# Mutating an antibody Fv against ComFB

The target is the bacterial competence protein ComFB: MQLYNVMERVVKEALDDVMKINDSFCKCQECQVDIMAIALNQLPPKYVGTRKGEVYSKLNTLSNQFNSDAYREITKAIEVVKNKPHHETTPS

The starting design, with VH and VL each numbered sequentially, is: VH: QVQLVQSGAEVKKPGSSVKVSCKASGYDFSIFPIHWVRQAPGQGLEWIGYILPVFGATEYNQNFKDKATITADESTNTAYMELSSLRSEDTAFYFCARLAPPVAYWGQGTTVTVSS VL: DIQLTQSPSSLSASVGDRVTMSCKSSQSLLDEKYGEDDLAWYQQKPGKAPKLLIYWNDRLASGVPSRFSGSGSGTDFTLTISSLQPEDIATYYCHQYYRLTTFGGGTKLEIK

Structure prediction before any mutation:
Amino acid sequence: MQLYNVMERVVKEALDDVMKINDSFCKCQECQVDIMAIALNQLPPKYVGTRKGEVYSKLNTLSNQFNSDAYREITKAIEVVKNKPHHETTPS
Amino acid sequence: QVQLVQSGAEVKKPGSSVKVSCKASGYDFSIFPIHWVRQAPGQGLEWIGYILPVFGATEYNQNFKDKATITADESTNTAYMELSSLRSEDTAFYFCARLAPPVAYWGQGTTVTVSS
Amino acid sequence: DIQLTQSPSSLSASVGDRVTMSCKSSQSLLDEKYGEDDLAWYQQKPGKAPKLLIYWNDRLASGVPSRFSGSGSGTDFTLTISSLQPEDIATYYCHQYYRLTTFGGGTKLEIK
Repeated sequence: MQLYNVMERVVKEALDDVMKINDSFCKCQECQVDIMAIALNQLPPKYVGTRKGEVYSKLNTLSNQFNSDAYREITKAIEVVKNKPHHETTPS
Repeated sequence: QVQLVQSGAEVKKPGSSVKVSCKASGYDFSIFPIHWVRQAPGQGLEWIGYILPVFGATEYNQNFKDKATITADESTNTAYMELSSLRSEDTAFYFCARLAPPVAYWGQGTTVTVSS
Repeated sequence: DIQLTQSPSSLSASVGDRVTMSCKSSQSLLDEKYGEDDLAWYQQKPGKAPKLLIYWNDRLASGVPSRFSGSGSGTDFTLTISSLQPEDIATYYCHQYYRLTTFGGGTKLEIK
């Protein structure tokens, strides 16, 4: 077990879901990394250590709000990357 | 590709308990809440509660706090809902679901029938 | 606890009609950071799991016909079907995910 930010996994899964339903942007690894970085920089981190269940039961809100926020930030980040590409858009 | 597969139908006597399973695949099970939703015959959808597996965190509809217990096993990507002290009004169709707009994934549902 | 009240509880309309149904929340569902409402609409046909139609109040889910739309804000929301089709026979539920989760009581739609 190691320290990690759960939001990295949440943002990755959110992007994967959006890529299944949205074909309006480049899905290359470089664009994916840029989208995730923009989204993560707008989201409060949720760090998890070895006592993840106990600590979060006492300290964190028990809501699905952070998952919803991840989808919103991914959607916004897609528009940023789509409007300011650092490479030519390739066919998906 | 995301799938939620629930255990089969149950027929139970009043006063007993039942444990329904919901096995998830195709996504990171630990970081999304799994919700449980009840639908009695001819009735609407009624939220029971959820679990966020990575934290073991649960929340319940007030009406179900003394009826339902929701758990998860990250090693098998499976959520469980146990209903205790079953009564005939617990006869219903029970869904597990991953409800995270812009997407929603539902299990196929499990019928629980409580009859003497 | 956030309560959702749907009206009418049932309604009947003809193919081609414009259909509206209401969902009212006991408190605002507006997310102040994003300026969007945490409200979804689901369609459920008998014997099936619910299907997501609308999310964030006015966004159409993937694969959903454009005759479906959501409107309103804050506490008052409307689902509209612009031209009713025979396959739209179903019960429709609003769903809030602002805090925890709540479903409305449903609106049963029948075709005359």

Every structure and binding effect described here is computed, not measured.

## 1. VH P101 in CDR-H3

What is your verdict on VH P101->I: tighter, looser, or the same predicted binding? The same. Proline only grazes target Y71, and isoleucine merely brushes Y71 and S68. Packing slips elsewhere, including VH F32 against target Y71, and the starting design remains the working design.

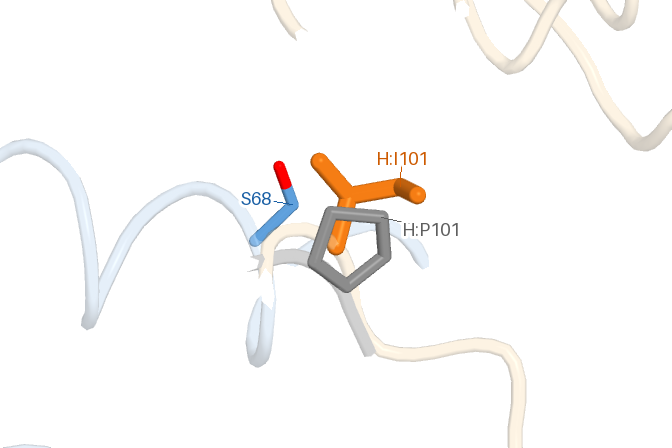
VH P101->I beside target S68, with the old side chain gray, the new one orange and the target blue. Here and below, any dashes link polar atoms that lie close in one sampled model; the text follows the consensus of the predictions, so the two can differ.

## 2. VL K33 in CDR-L1

Could VL K33->L weaken the interaction with the target? Yes, the prediction is that it does. Lysine sits lightly against target Q42 and E73, polar neighbors that may suit a charged amine better than a hydrocarbon. The mutant cannot be placed reliably, so that explanation is tentative.

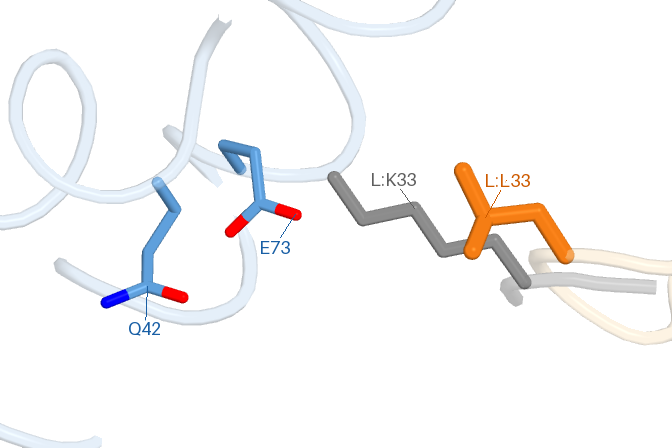
VL K33->L with target Q42 and E73.

## 3. VH D28 in CDR-H1

Would VH D28->E be a gain or a loss for binding? A predicted gain. Aspartate forms a salt bridge with target R9 and rests against E13. Glutamate keeps both contacts, adding packing on R9 and a backbone hydrogen bond to E13. Its extra reach may outweigh the nearby like charge of E13. This mutant becomes the working design.

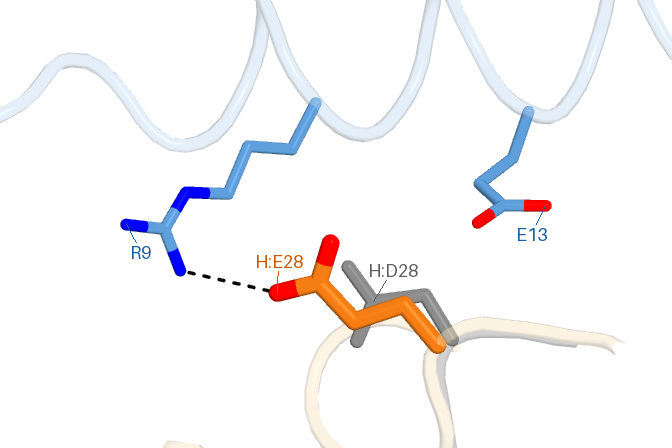
VH D28->E with target R9 and E13.

## 4. VH I31 in CDR-H1

Does VH I31->V make modelled binding tighter, looser, or the same? The same. Valine covers target V6, R9 and V10 as isoleucine does, and makes a backbone hydrogen bond to N67. Either branched hydrophobe seems adequate for this helical patch. The mutation is not kept.

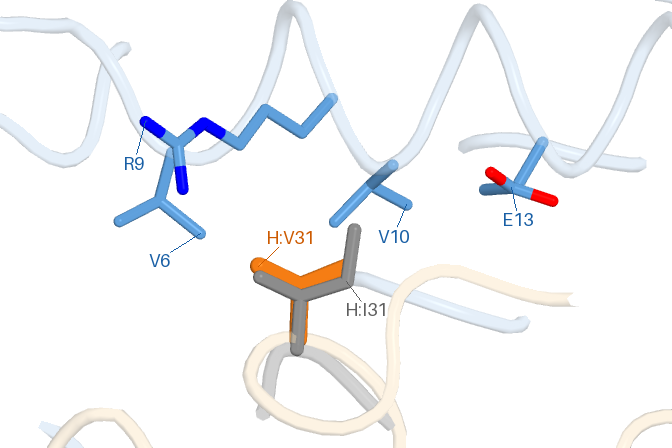
VH I31->V with target V6, R9, V10 and E13.

## 5. VH F55 in CDR-H2

Could VH F55->K weaken the interaction? Yes, weaker binding is predicted. Phenylalanine lies against target V48 and Y56, whereas lysine leaves them for N60. VH L52 also loses target F66. A flexible, charged side chain is probably a poor substitute for a ring on this hydrophobic surface.

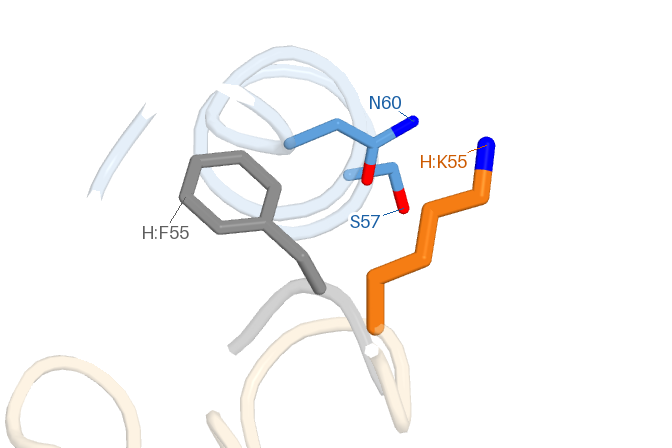
VH F55->K with target S57 and N60, the old binder laid onto the new pose.

## 6. VH A100 in CDR-H3 and VL Y98 in CDR-L3

Would VH A100->L + VL Y98->K be a gain or a loss? Neither, by prediction. Leucine keeps alanine's contact with target Y71 and reaches N67, while lysine, like tyrosine, only skims target Q65. VL L100 loses its backbone hydrogen bond to target N64. Opposing effects could be cancelling, and neither mutation is kept.

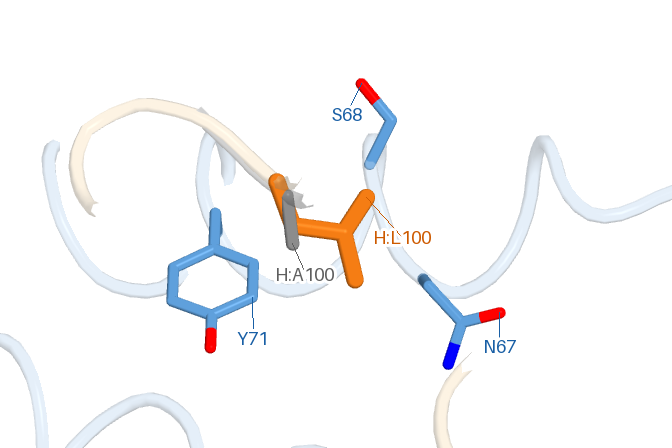
VH A100->L with target N67, S68 and Y71.

## 7. VH F32 in CDR-H1

What do you expect of VH F32->R: tighter, looser, or unchanged binding? Looser, in the model. Phenylalanine nestles among target V10, E13, N67 and Y71. Arginine forms salt bridges with E13 and D17 and hydrogen bonds with N67 and Y71, but gives up V10, and VH Y105 loses its hydrogen bond to target D17. The new polar contacts may not repay the cost of burying a charge where a ring fits.

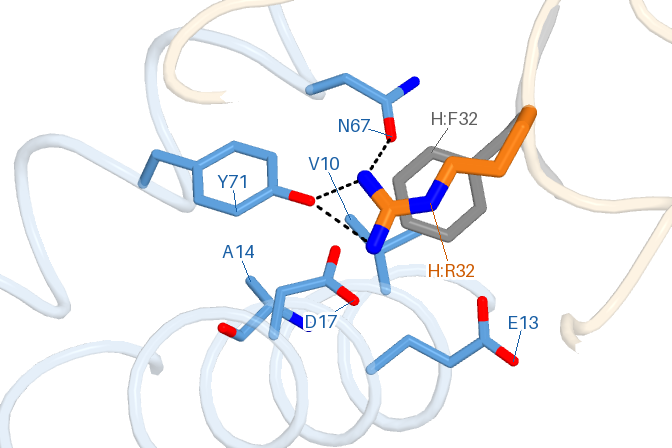
VH F32->R with target V10, E13, D17, N67 and Y71.

## 8. VH Y27 in CDR-H1

Could VH Y27->G weaken the interaction? Yes, it is predicted to. Both residues have only marginal contact with target E13. However, VH F32 loses its packing on target Y71, VH R98 its hydrogen bond to Y71, and VH P102 its hold on target I21. Tyrosine may brace the loops from within, which glycine cannot do.

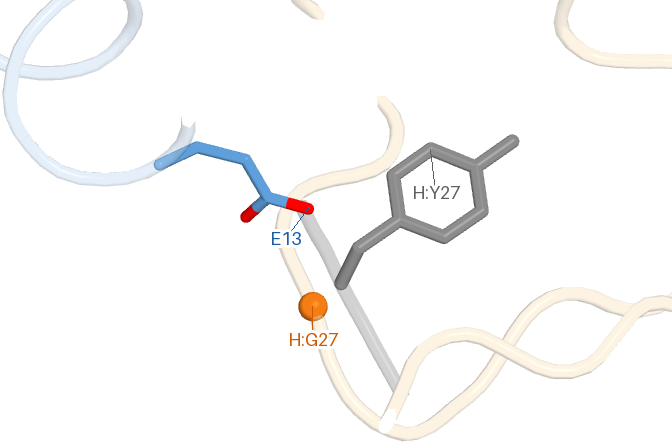
VH Y27->G with target E13.

## 9. VL T101 in CDR-L3

Is VL T101->D a gain or a loss for binding? A predicted loss. Threonine and aspartate both sit just within reach of target N64, so the direct contact explains little. VH F32 and A100 come off target Y71, and VH P102 off target I21, suggesting that the added charge disturbs neighboring loops.

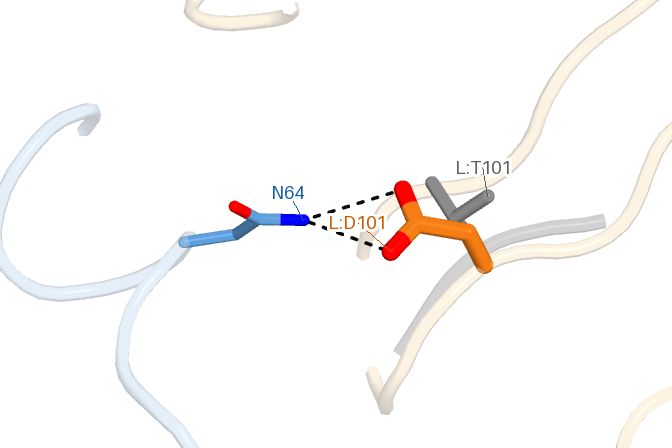
VL T101->D with target N64.

## 10. VH V54 in CDR-H2 and VL S62 in CDR-L2

How do you judge VH V54->W + VL S62->Y: tighter, looser, or the same? Looser, as computed. Valine skirts target Y4, K52 and G53, while tryptophan presses onto V6 and V48, which VH I31 and F55 respectively lose. Tyrosine contacts target I21 just as serine does. Tryptophan may be displacing useful neighbors, but the pair does not isolate its effect.

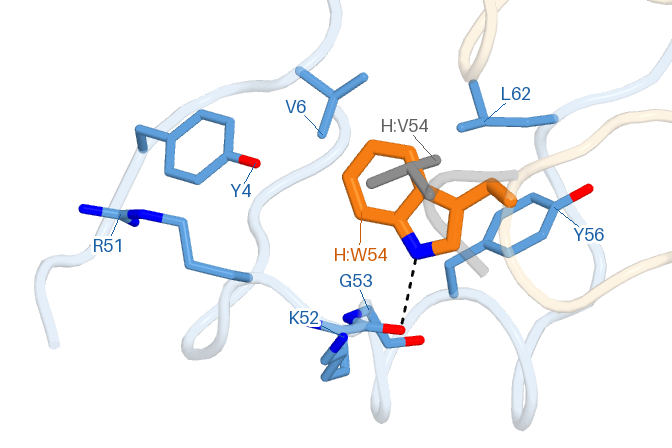
VH V54->W with target Y4, V6, K52, G53 and Y56.

## 11. VL K33 in CDR-L1, revisited

Could VL K33->L weaken the interaction now that VH E28 is present? Yes, and the predicted drop is large. Here lysine donates a hydrogen bond to the backbone of target Q42, which a leucine side chain cannot do. That loss may contribute, though the mutant's placement is again too uncertain to tell.

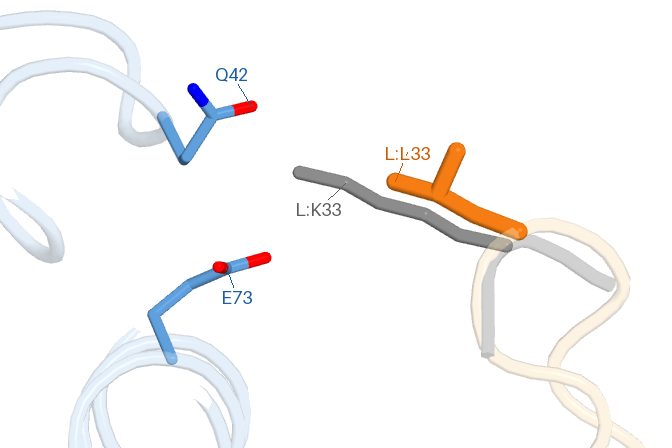
VL K33->L with target Q42 and E73.

## 12. VH P33 in CDR-H1

Would VH P33->H be a gain or a loss? Neither, in the prediction. Proline hardly meets target N67. Histidine hydrogen-bonds to N67 and the backbone of S63, and leans on N64 and F66. VH P102 loses target I21, perhaps offsetting these additions. The working design is unchanged.

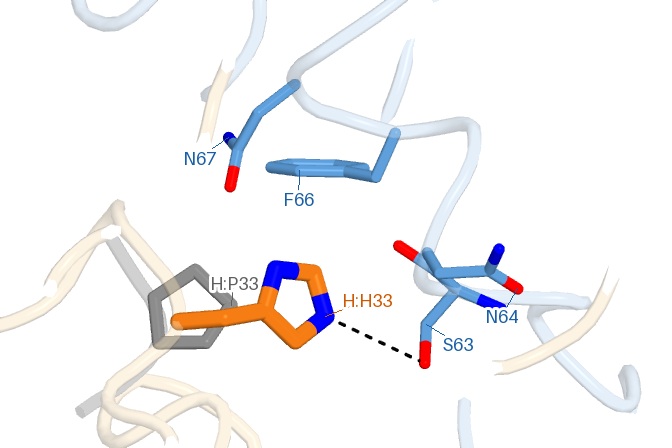
VH P33->H with target S63, N64, F66 and N67.

## 13. VH L52 in CDR-H2 and VH P102 in CDR-H3

What is your call on VH L52->F + VH P102->R: tighter, looser, or the same? Predicted binding is looser. Leucine rests on target F66, while phenylalanine only brushes S63 and N67. Arginine keeps proline's contact with target Y71 but trades I21 for V18. Both larger residues abandon a hydrophobic partner, so either could be responsible.

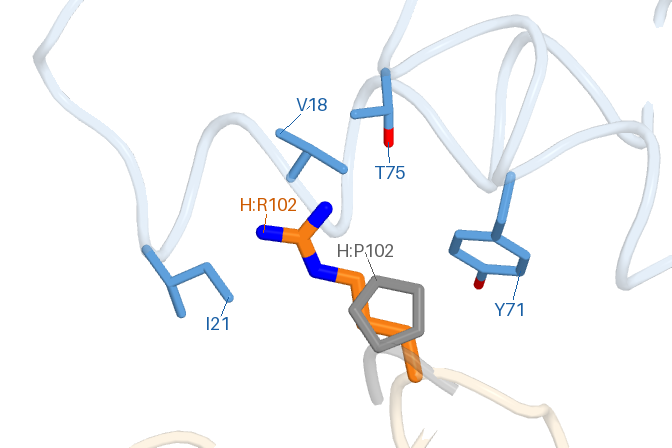
VH P102->R with target V18, I21, Y71 and T75.

## 14. VH I31 in CDR-H1 and VL Y97 in CDR-L3

Could VH I31->V + VL Y97->F weaken the interaction? Unlikely; it is predicted to strengthen it. Valine again covers target V6, R9 and V10 and bonds through its backbone to N67. Phenylalanine, like tyrosine, only grazes target Q65, S68 and R72. VH V54 gains target V6, while VH E28 loses its salt bridge to target R9.

Valine alone changes little in mutant 4, which points to the removed hydroxyl or to the combination, though the contacts give no clear reason. Both mutations enter the working design.

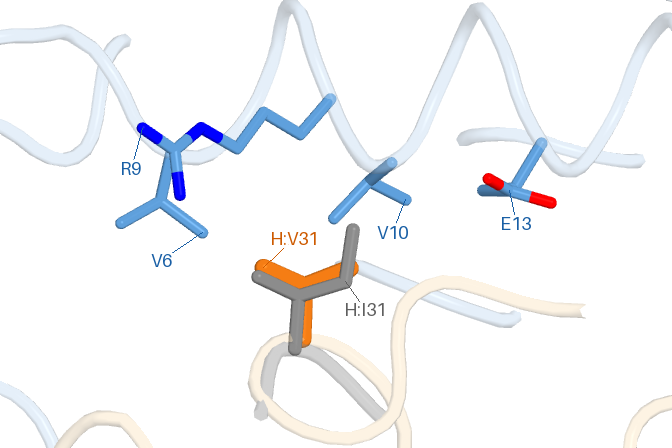
VH I31->V with target V6, R9, V10 and E13.

## 15. VL D37 in CDR-L1

Would VL D37->N be a gain or a loss? Neither is predicted. Aspartate lies at the fringe of target R72, and asparagine makes no lasting contact, so this charge seems dispensable. VH E28 regains its salt bridge to target R9 as VL K33 loses its bond to target Q42. The working design keeps aspartate.

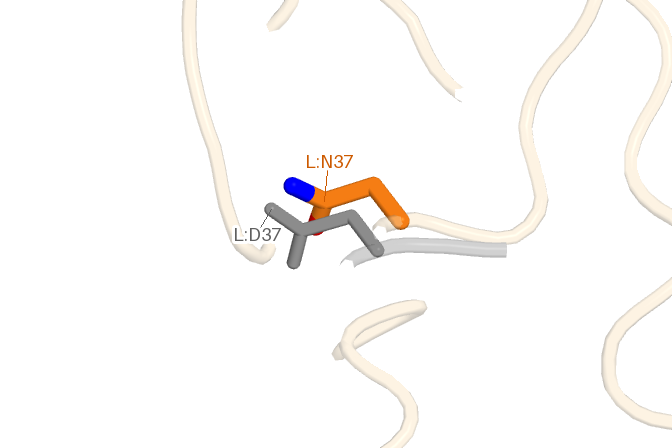
VL D37->N, with no target residue near enough to be drawn.

## 16. VH P33 in CDR-H1, revisited

Does VH P33->I leave modelled binding tighter, looser, or the same? Tighter. Where proline hardly reaches target N67, isoleucine forms a backbone hydrogen bond to it and packs against N64. VH Y50 and VL F97 also gain hydrogen bonds to target N64.

Histidine makes the backbone bond too, without benefit on an earlier working design, so replacing proline may not be enough. A branched, nonpolar shape may fit better. Isoleucine is carried forward.

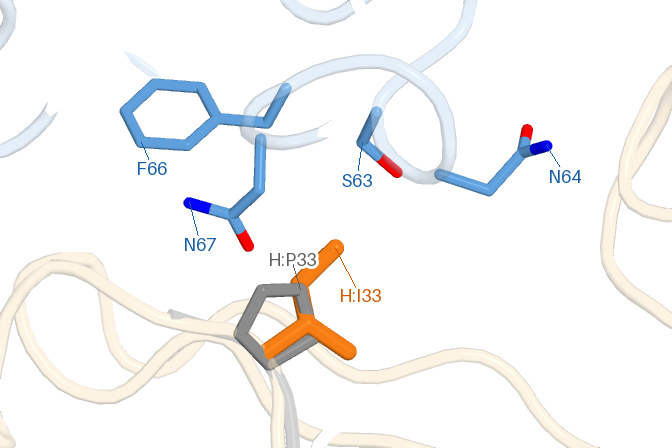
VH P33->I with target S63, N64, F66 and N67.

## 17. VH Y50 in CDR-H2 and VL D37 in CDR-L1

Could VH Y50->F + VL D37->H weaken the interaction? Unlikely; predicted binding stays similar. Phenylalanine loses tyrosine's hydrogen bond to the backbone of target N64 but still lies against that residue. Histidine, like aspartate, only skims target R72. The ring at VH 50 may matter more than its hydroxyl. Neither mutation is kept.

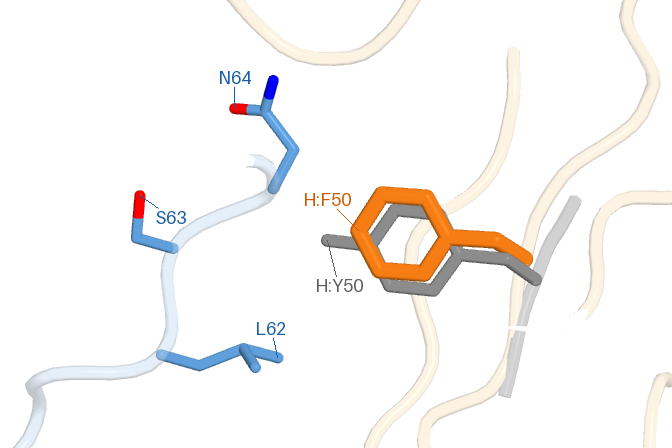
VH Y50->F with target L62, S63 and N64.

## 18. VH L52 in CDR-H2 and VH P101 in CDR-H3

Would VH L52->F + VH P101->F be a gain or a loss? A predicted loss. At VH 52, phenylalanine retains leucine's contact with target F66, but VH F55 loses F66 and VH Y50 loses its bond to target N64. At VH 101, the ring touches target Y71 as lightly as proline does. Crowding in CDR-H2 is plausible, although VH L52->F is never tested alone.

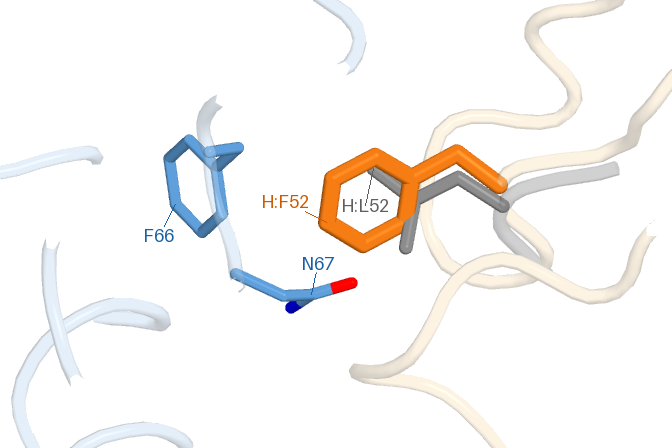
VH L52->F with target F66 and N67.

## The resulting design

The best design is mutant 16, carrying VH D28->E + VH I31->V + VH P33->I + VL Y97->F. It is predicted to bind far better than the starting design, with a confidently modelled interface.

Its sequence is: VH: QVQLVQSGAEVKKPGSSVKVSCKASGYEFSVFIIHWVRQAPGQGLEWIGYILPVFGATEYNQNFKDKATITADESTNTAYMELSSLRSEDTAFYFCARLAPPVAYWGQGTTVTVSS VL: DIQLTQSPSSLSASVGDRVTMSCKSSQSLLDEKYGEDDLAWYQQKPGKAPKLLIYWNDRLASGVPSRFSGSGSGTDFTLTISSLQPEDIATYYCHQFYRLTTFGGGTKLEIK

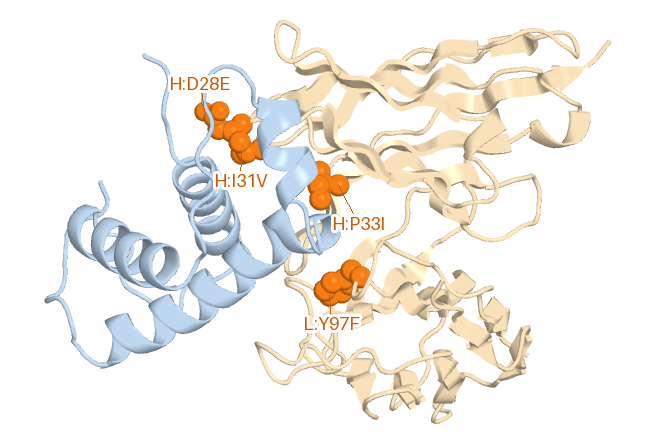
The final complex, with the target pale blue, the binder pale orange and the side chains that differ from the start as orange spheres.

## What ComFB wants from a binder

The predictions favor nonpolar side chains of the right size across the VH contact surface. Valine or isoleucine at VH 31 covers target V6, R9 and V10, and isoleucine at VH 33 meets target N64 and N67. The ring of VH F32 and the small VH A100, P102 and V103 surround target Y71. VH L52 and F55 cover target F66, with the phenylalanine also reaching V48 and Y56.

Polar partners complete the modelled interface. Glutamate is favored over aspartate at VH 28, beside target R9 and E13. VH R98 pairs with target D17, VL E36 and D38 pair with target R72, and VL Y34 hydrogen-bonds to target E73, though none of these is tested by mutation. Phenylalanine at VL 97 is favored in company with VH V31.

The predictions argue against a positive charge at VH 32 or 55, aspartate at VL 101, and leucine in place of VL K33. They also discourage glycine at VH 27 and, less certainly, added bulk at VH 52 or 54. Here, extra contacts alone do not ensure better predicted binding, and even residues at the edge of the interface can be costly to change.